Biochemist: The target is a MarR family transcriptional regulator from Domibacillus: MQKKSYLPDLLSDKHLLLRQKVRMLWQQSGREDVTLAESHLLSLLEQQPETIAGAARKMNISRQAVHRCAKGLIEKNYIDDKMIQKNERDKVLVLTDKGSAFCREIIEVKQQVEEEIAEKIGHENVIWLKKLLEENWGNKIM
The starting binder is a nanobody, numbered sequentially along its chain: DVQLVESGGGLVQPGGSLRLSCAASESLLRLIIMAWYRQGPGEQRELVAVISLSGSTNYADSVKGRFTISRDNAKNMVYLLMSNLRPEDTAVYYCNRLSSGPWGQGTQVTVSS

Predicted starting complex, target first:
Amino acid sequence: MQKKSYLPDLLSDKHLLLRQKVRMLWQQSGREDVTLAESHLLSLLEQQPETIAGAARKMNISRQAVHRCAKGLIEKNYIDDKMIQKNERDKVLVLTDKGSAFCREIIEVKQQVEEEIAEKIGHENVIWLKKLLEENWGNKIM
Amino acid sequence: DVQLVESGGGLVQPGGSLRLSCAASESLLRLIIMAWYRQGPGEQRELVAVISLSGSTNYADSVKGRFTISRDNAKNMVYLLMSNLRPEDTAVYYCNRLSSGPWGQGTQVTVSS
Repeated sequence: MQKKSYLPDLLSDKHLLLRQKVRMLWQQSGREDVTLAESHLLSLLEQQPETIAGAARKMNISRQAVHRCAKGLIEKNYIDDKMIQKNERDKVLVLTDKGSAFCREIIEVKQQVEEEIAEKIGHENVIWLKKLLEENWGNKIM
Repeated sequence: DVQLVESGGGLVQPGGSLRLSCAASESLLRLIIMAWYRQGPGEQRELVAVISLSGSTNYADSVKGRFTISRDNAKNMVYLLMSNLRPEDTAVYYCNRLSSGPWGQGTQVTVSS
């Protein structure tokens, strides 16, 4: 009759859908494409500068993977590496003006996706859904 | 449903200029990202220009340097200033938020040598 759906599966499916909608609108805007990892790194750097190691911990991926993302973003002029100290080992990644513009524009794409969903399922329902997602669901780990 | 009404098209000589207008029935602050598309005879609809809520713009390569998209959020208007028009710019021009539809009637631009 009807397949059982559990919350983790529903959220996973909707996450994939939302990610696809954001990517589709971004590509339709004609802007330069970036990978998911690159977009995630840019989002972190919008909040604060990060070392390679710091970003790797926050993104839960290897330092090598962050280094590849950072190299690609530097080549595209989205980020710079800056020295905090004169030792060359402790470089901090920071956004350029182009990287900051990317972050502002991706927020607008997300806002449009959210509005389109609200038109389908109701603005009040989206407001309630976001409130529930922001609540504490018992985030402690034993 | 959002209604979008395009206007300002017409017949123009190569090298001429036109300014297209788009009136939205809903606040541009809610629509967020606005765009102009065009569809030439026997062609698929293509993106021409995009403008974000913050005013950032992007253009198809075929129109860069010749077309300028702008918006007036207070008047709920989006504009496309077309300069140095060429015969290949002949199309029906459509305004919408960045999406695949639904489409209005559009406004015809004809560039005739």
How does it sit?

Structural biologist: All structures and binding effects here are computed predictions, not measurements. The binder's CDR1 and CDR2 lie along an acidic helix carrying target E105, E108, E115 and E119. In CDR3, L98 rests against target L25, Q28 and S29 on another helix.

Biochemist: In CDR1, I33 touches target E108 and V109. Is I33V likely to harm binding?

Structural biologist: Yes, it is predicted to be very harmful. No reliable pose emerges. Valine may be too short to reach the helix.

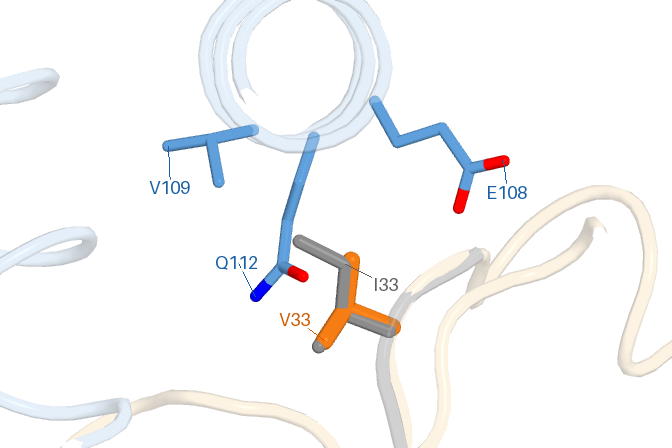
I33V beside target E108, V109 and Q112, with the old side chain gray, the new one orange and target residues blue. Here and below, any dashes link polar atoms that lie close in one sampled model; a bond that most other predictions lack is treated as absent in the text.

Biochemist: CDR1's E26 sits near the like charges of target E115 and E119. How does E26D fare against the template, our best design so far?

Structural biologist: About equally in the predictions, so E26 stays. Aspartate makes no steady contact, suggesting that the repulsion costs little.

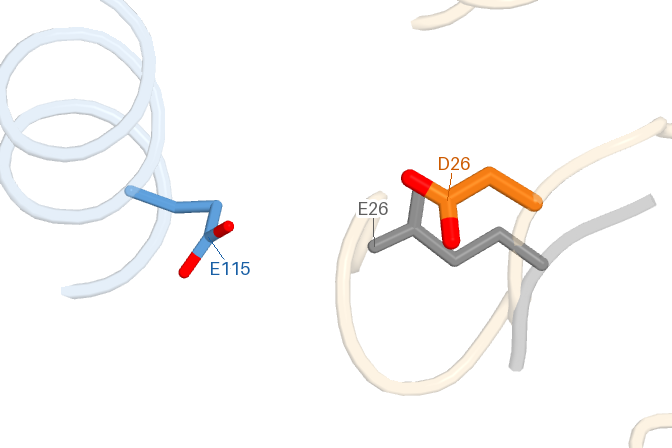
E26D near target E115.

Biochemist: Besides its packing, binder L98 makes a backbone hydrogen bond with target Q112. What would you anticipate from L98Y?

Structural biologist: A large predicted decline, with no dependable pose. Tyrosine is probably too bulky for that patch.

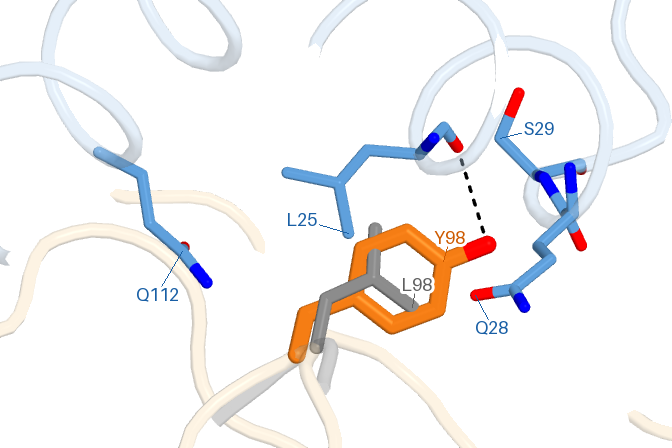
L98Y with target L25, Q28, S29 and Q112.

Biochemist: CDR1's L31 grazes target Q112, while CDR2's S56 touches and hydrogen-bonds to target E105. Does the L31V, S56D mutant hold on as well as before?

Structural biologist: No, it is predicted to hold far less well, and its placement is uncertain. Aspartate may repel target E105, though neither swap is tested alone.

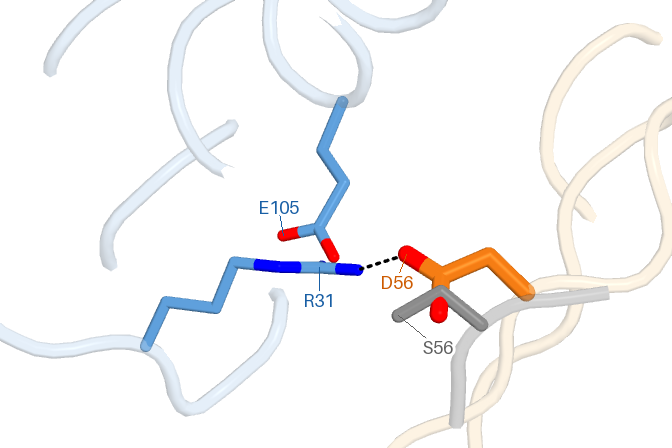
S56D beside target R31 and E105.

Biochemist: L31R changes that grazing residue again, and R97Y replaces CDR3's salt-bridge partner for target E119. Would this mutant bind less well than the template?

Structural biologist: Yes, far less well by prediction, without a convincing pose. Losing the charge pair could explain it, but L31R may contribute.

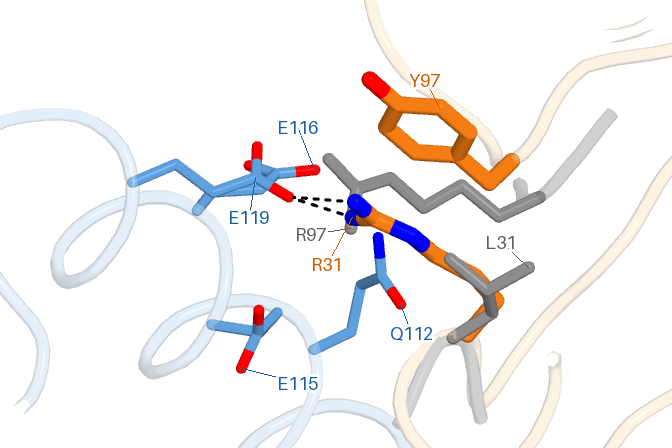
R97Y and L31R with target Q112, E115, E116 and E119.

Biochemist: CDR1's R30 forms a salt bridge with target E115, and binder L98 lies against target L25, Q28 and S29. Is R30N with L98I likely to be harmful?

Structural biologist: Yes, harm is predicted, and the pose is unsettled. The lost charge, isoleucine's different branching, or both could be responsible.

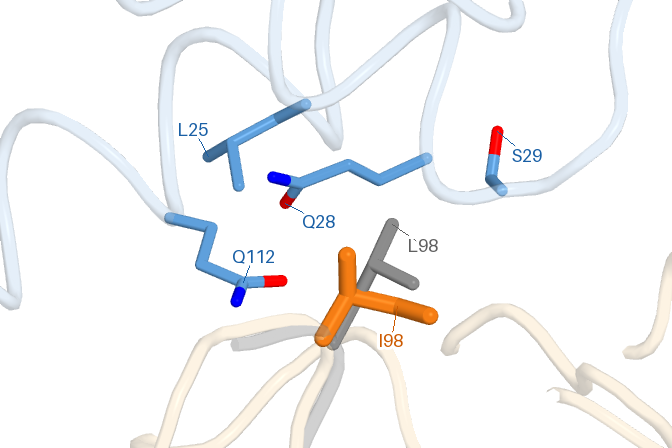
L98I among target L25, Q28, S29 and Q112.

Biochemist: CDR2's L53 hydrogen-bonds through its backbone to target E108. How does L53V fare against the template?

Structural biologist: It is predicted to fare worse, with no clear placement. Branching close to the backbone might disturb the loop's shape.

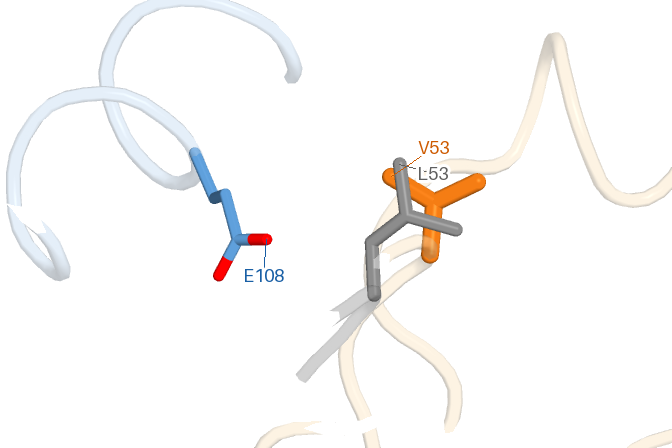
L53V beside target E108.

Biochemist: Binder I33 rests on target E108 and V109, and CDR3's S99 brushes target Q28. What would you anticipate from I33L with S99G?

Structural biologist: A predicted improvement, making this the template. L33 meets target V109 and Q112, adding a backbone hydrogen bond to the latter, which binder R97 now touches too. G99 only skims target L25 and Q28. Leucine may fit the helix better, but glycine's flexibility could also matter.

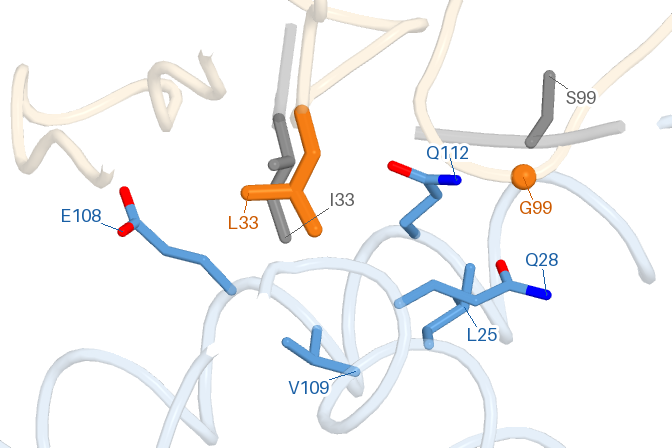
I33L and S99G with target L25, Q28, E108, V109 and Q112.

Biochemist: Binder R30 now touches and hydrogen-bonds to target H123, while binder L98 keeps its contacts. Does the R30N, L98D mutant still hold on as well?

Structural biologist: No, its predicted hold is far weaker, with no trustworthy pose. Burying a charge against target L25 is probably costly, although R30N may share the blame.

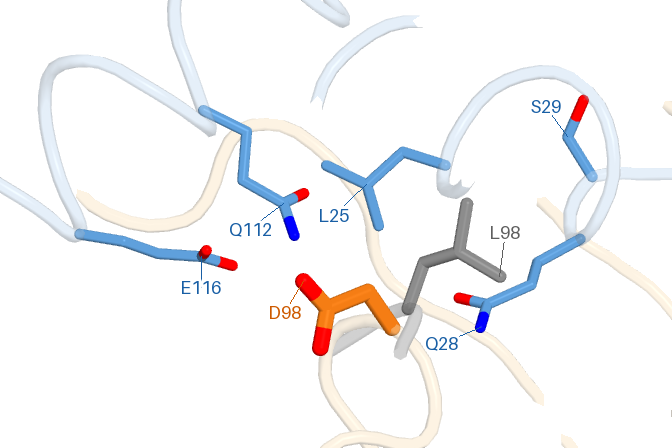
L98D, laid onto the template's pose, with target L25, Q28, S29, Q112 and E116.

Biochemist: Binder L33 contacts target V109 and Q112. Would L33W bind less well than the template?

Structural biologist: No, about as well in the model, so leucine stays. Tryptophan keeps the backbone bond, spreads over target W26, S29, R31, E105, E108 and V109, and hydrogen-bonds to E108. However, framework L47 loses target S29, and binder S52 loses its bond to target E108. The gains and losses may cancel.

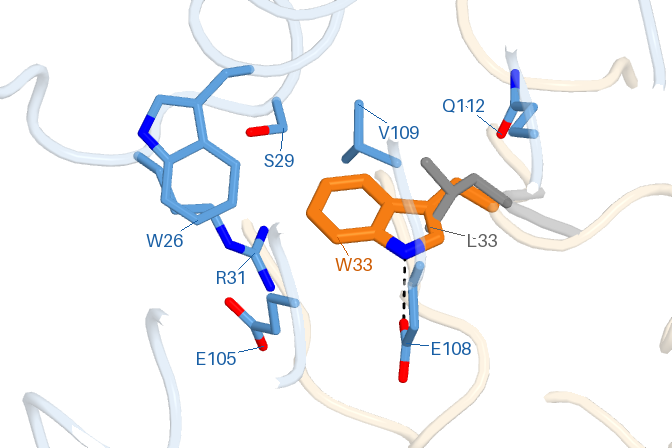
L33W amid target W26, S29, R31, E105, E108, V109 and Q112.

Biochemist: In this template, binder L53 hardly reaches target E108. Is L53N likely to be harmful?

Structural biologist: No, it is predicted to help, and it joins the template. N53 makes a backbone hydrogen bond to target E108, and binder S52 settles against that glutamate. Asparagine may favor a loop shape that presents the backbone to it.

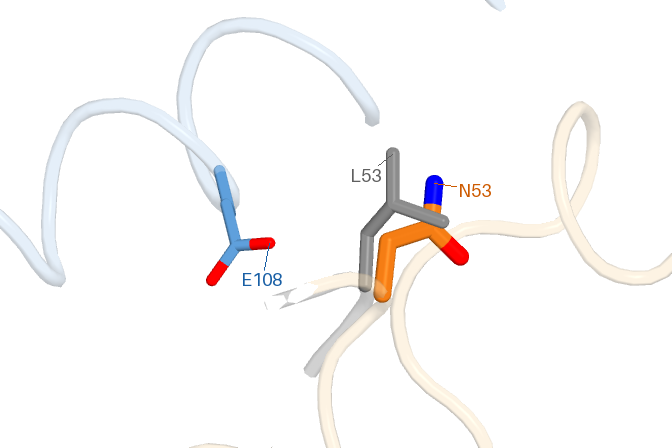
L53N beside target E108.

Biochemist: Binder S52 hydrogen-bonds to target E108. CDR2's N58 bonds to the backbone of target S29 and G30 and touches target R31. How does S52N with N58Q fare?

Structural biologist: Far worse than the template, by prediction. Both positions keep their packing but lose those hydrogen bonds, although binder R97 gains a salt bridge to target E116. The longer side chains probably misplace their polar groups; their effects can't be separated.

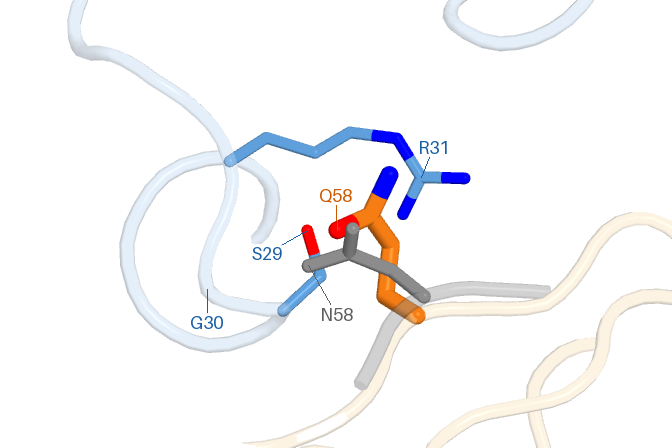
N58Q beside target S29, G30 and R31.

Biochemist: CDR1's I32 lies across target E108, Q111 and Q112. What would you anticipate from I32M?

Structural biologist: A decline in predicted binding. Methionine keeps target Q111 and Q112 but loses E108, perhaps because its flexible chain fills the space less snugly.

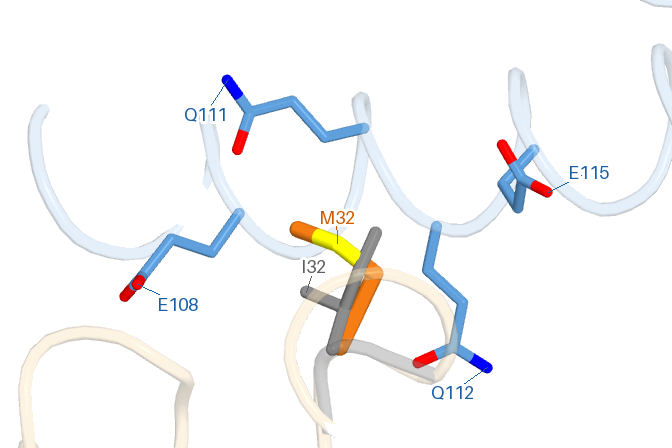
I32M with target E108, Q111, Q112 and E115.

Biochemist: Binder S56 now hydrogen-bonds to target R31 and E105. Does the S56W mutant hold on as well as before?

Structural biologist: Yes, and even better in the predictions, so it becomes the template. Tryptophan lies against target W26, R31 and E105, hydrogen-bonding to target E108 and the backbone of E105. Binder T57 gains a backbone bond to target R31, and binder R97 a salt bridge to target E116, while binder S52 loses some packing. The ring likely covers surface that serine cannot reach.

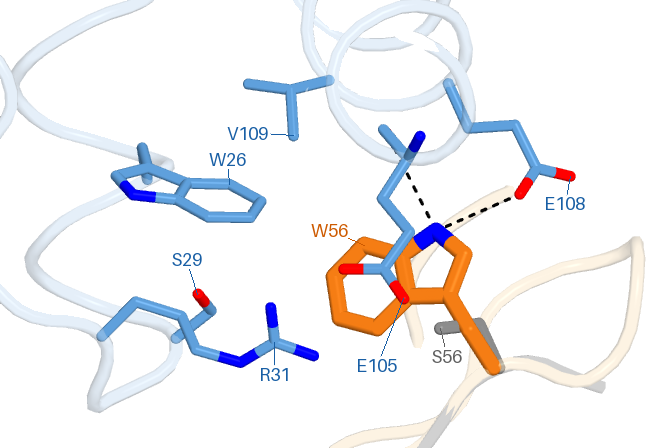
S56W amid target W26, S29, R31, E105, E108 and V109.

Biochemist: CDR2's S54 hydrogen-bonds to target E108 through both backbone and side chain. Would S54F bind less well than the template?

Structural biologist: No, it is expected to bind about as well, and serine stays. Phenylalanine keeps the backbone bond, and its packing against target E108 may offset the lost hydroxyl.

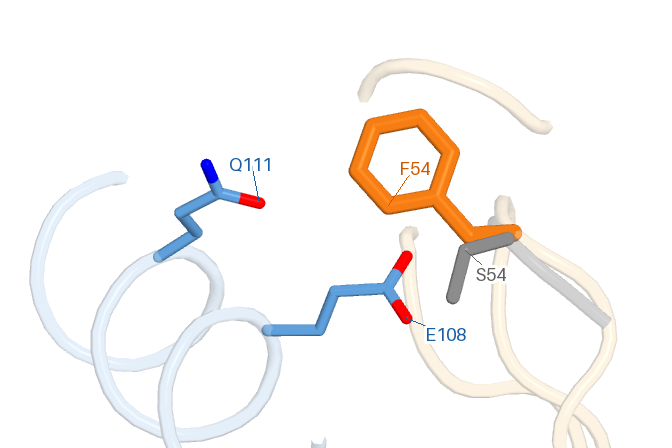
S54F beside target E108 and Q111.

Biochemist: Which design comes out best?

Structural biologist: The one carrying I33L, L53N, S56W and S99G, predicted to bind far better than the start, with a confidently modelled interface: DVQLVESGGGLVQPGGSLRLSCAASESLLRLILMAWYRQGPGEQRELVAVISNSGWTNYADSVKGRFTISRDNAKNMVYLLMSNLRPEDTAVYYCNRLGSGPWGQGTQVTVSS

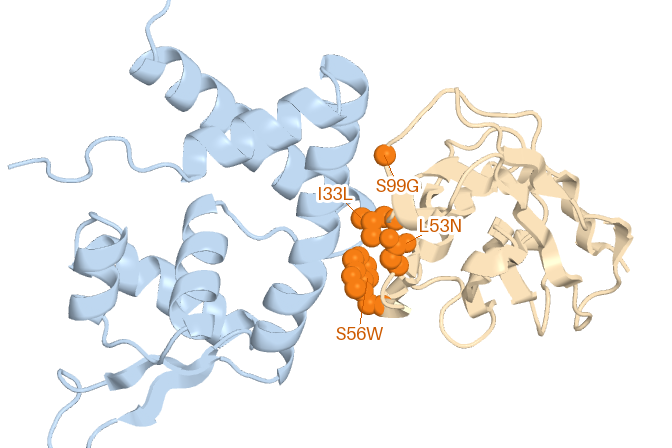
The final complex, with the target pale blue, the binder pale orange and side chains changed from the start as orange spheres.

Biochemist: What does this target want from a binder?

Structural biologist: The predictions favor aliphatic packing from binder I32, L33 and L98 around target Q112, and a large aromatic at 56 against target W26 and R31. They favor small polar residues in CDR2: S52 and N53 bonding to target E108, and N58 to the backbone of target S29 and G30. Binder R30 and R97 suit the acidic helix, though neither is changed alone. Binder positions 26 and 54 look more tolerant.

They disfavor valine at 33 or 53, methionine at 32 and tyrosine at 98. Paired swaps also caution against acids at 56 or 98, and against lengthening the side chains at 52 and 58.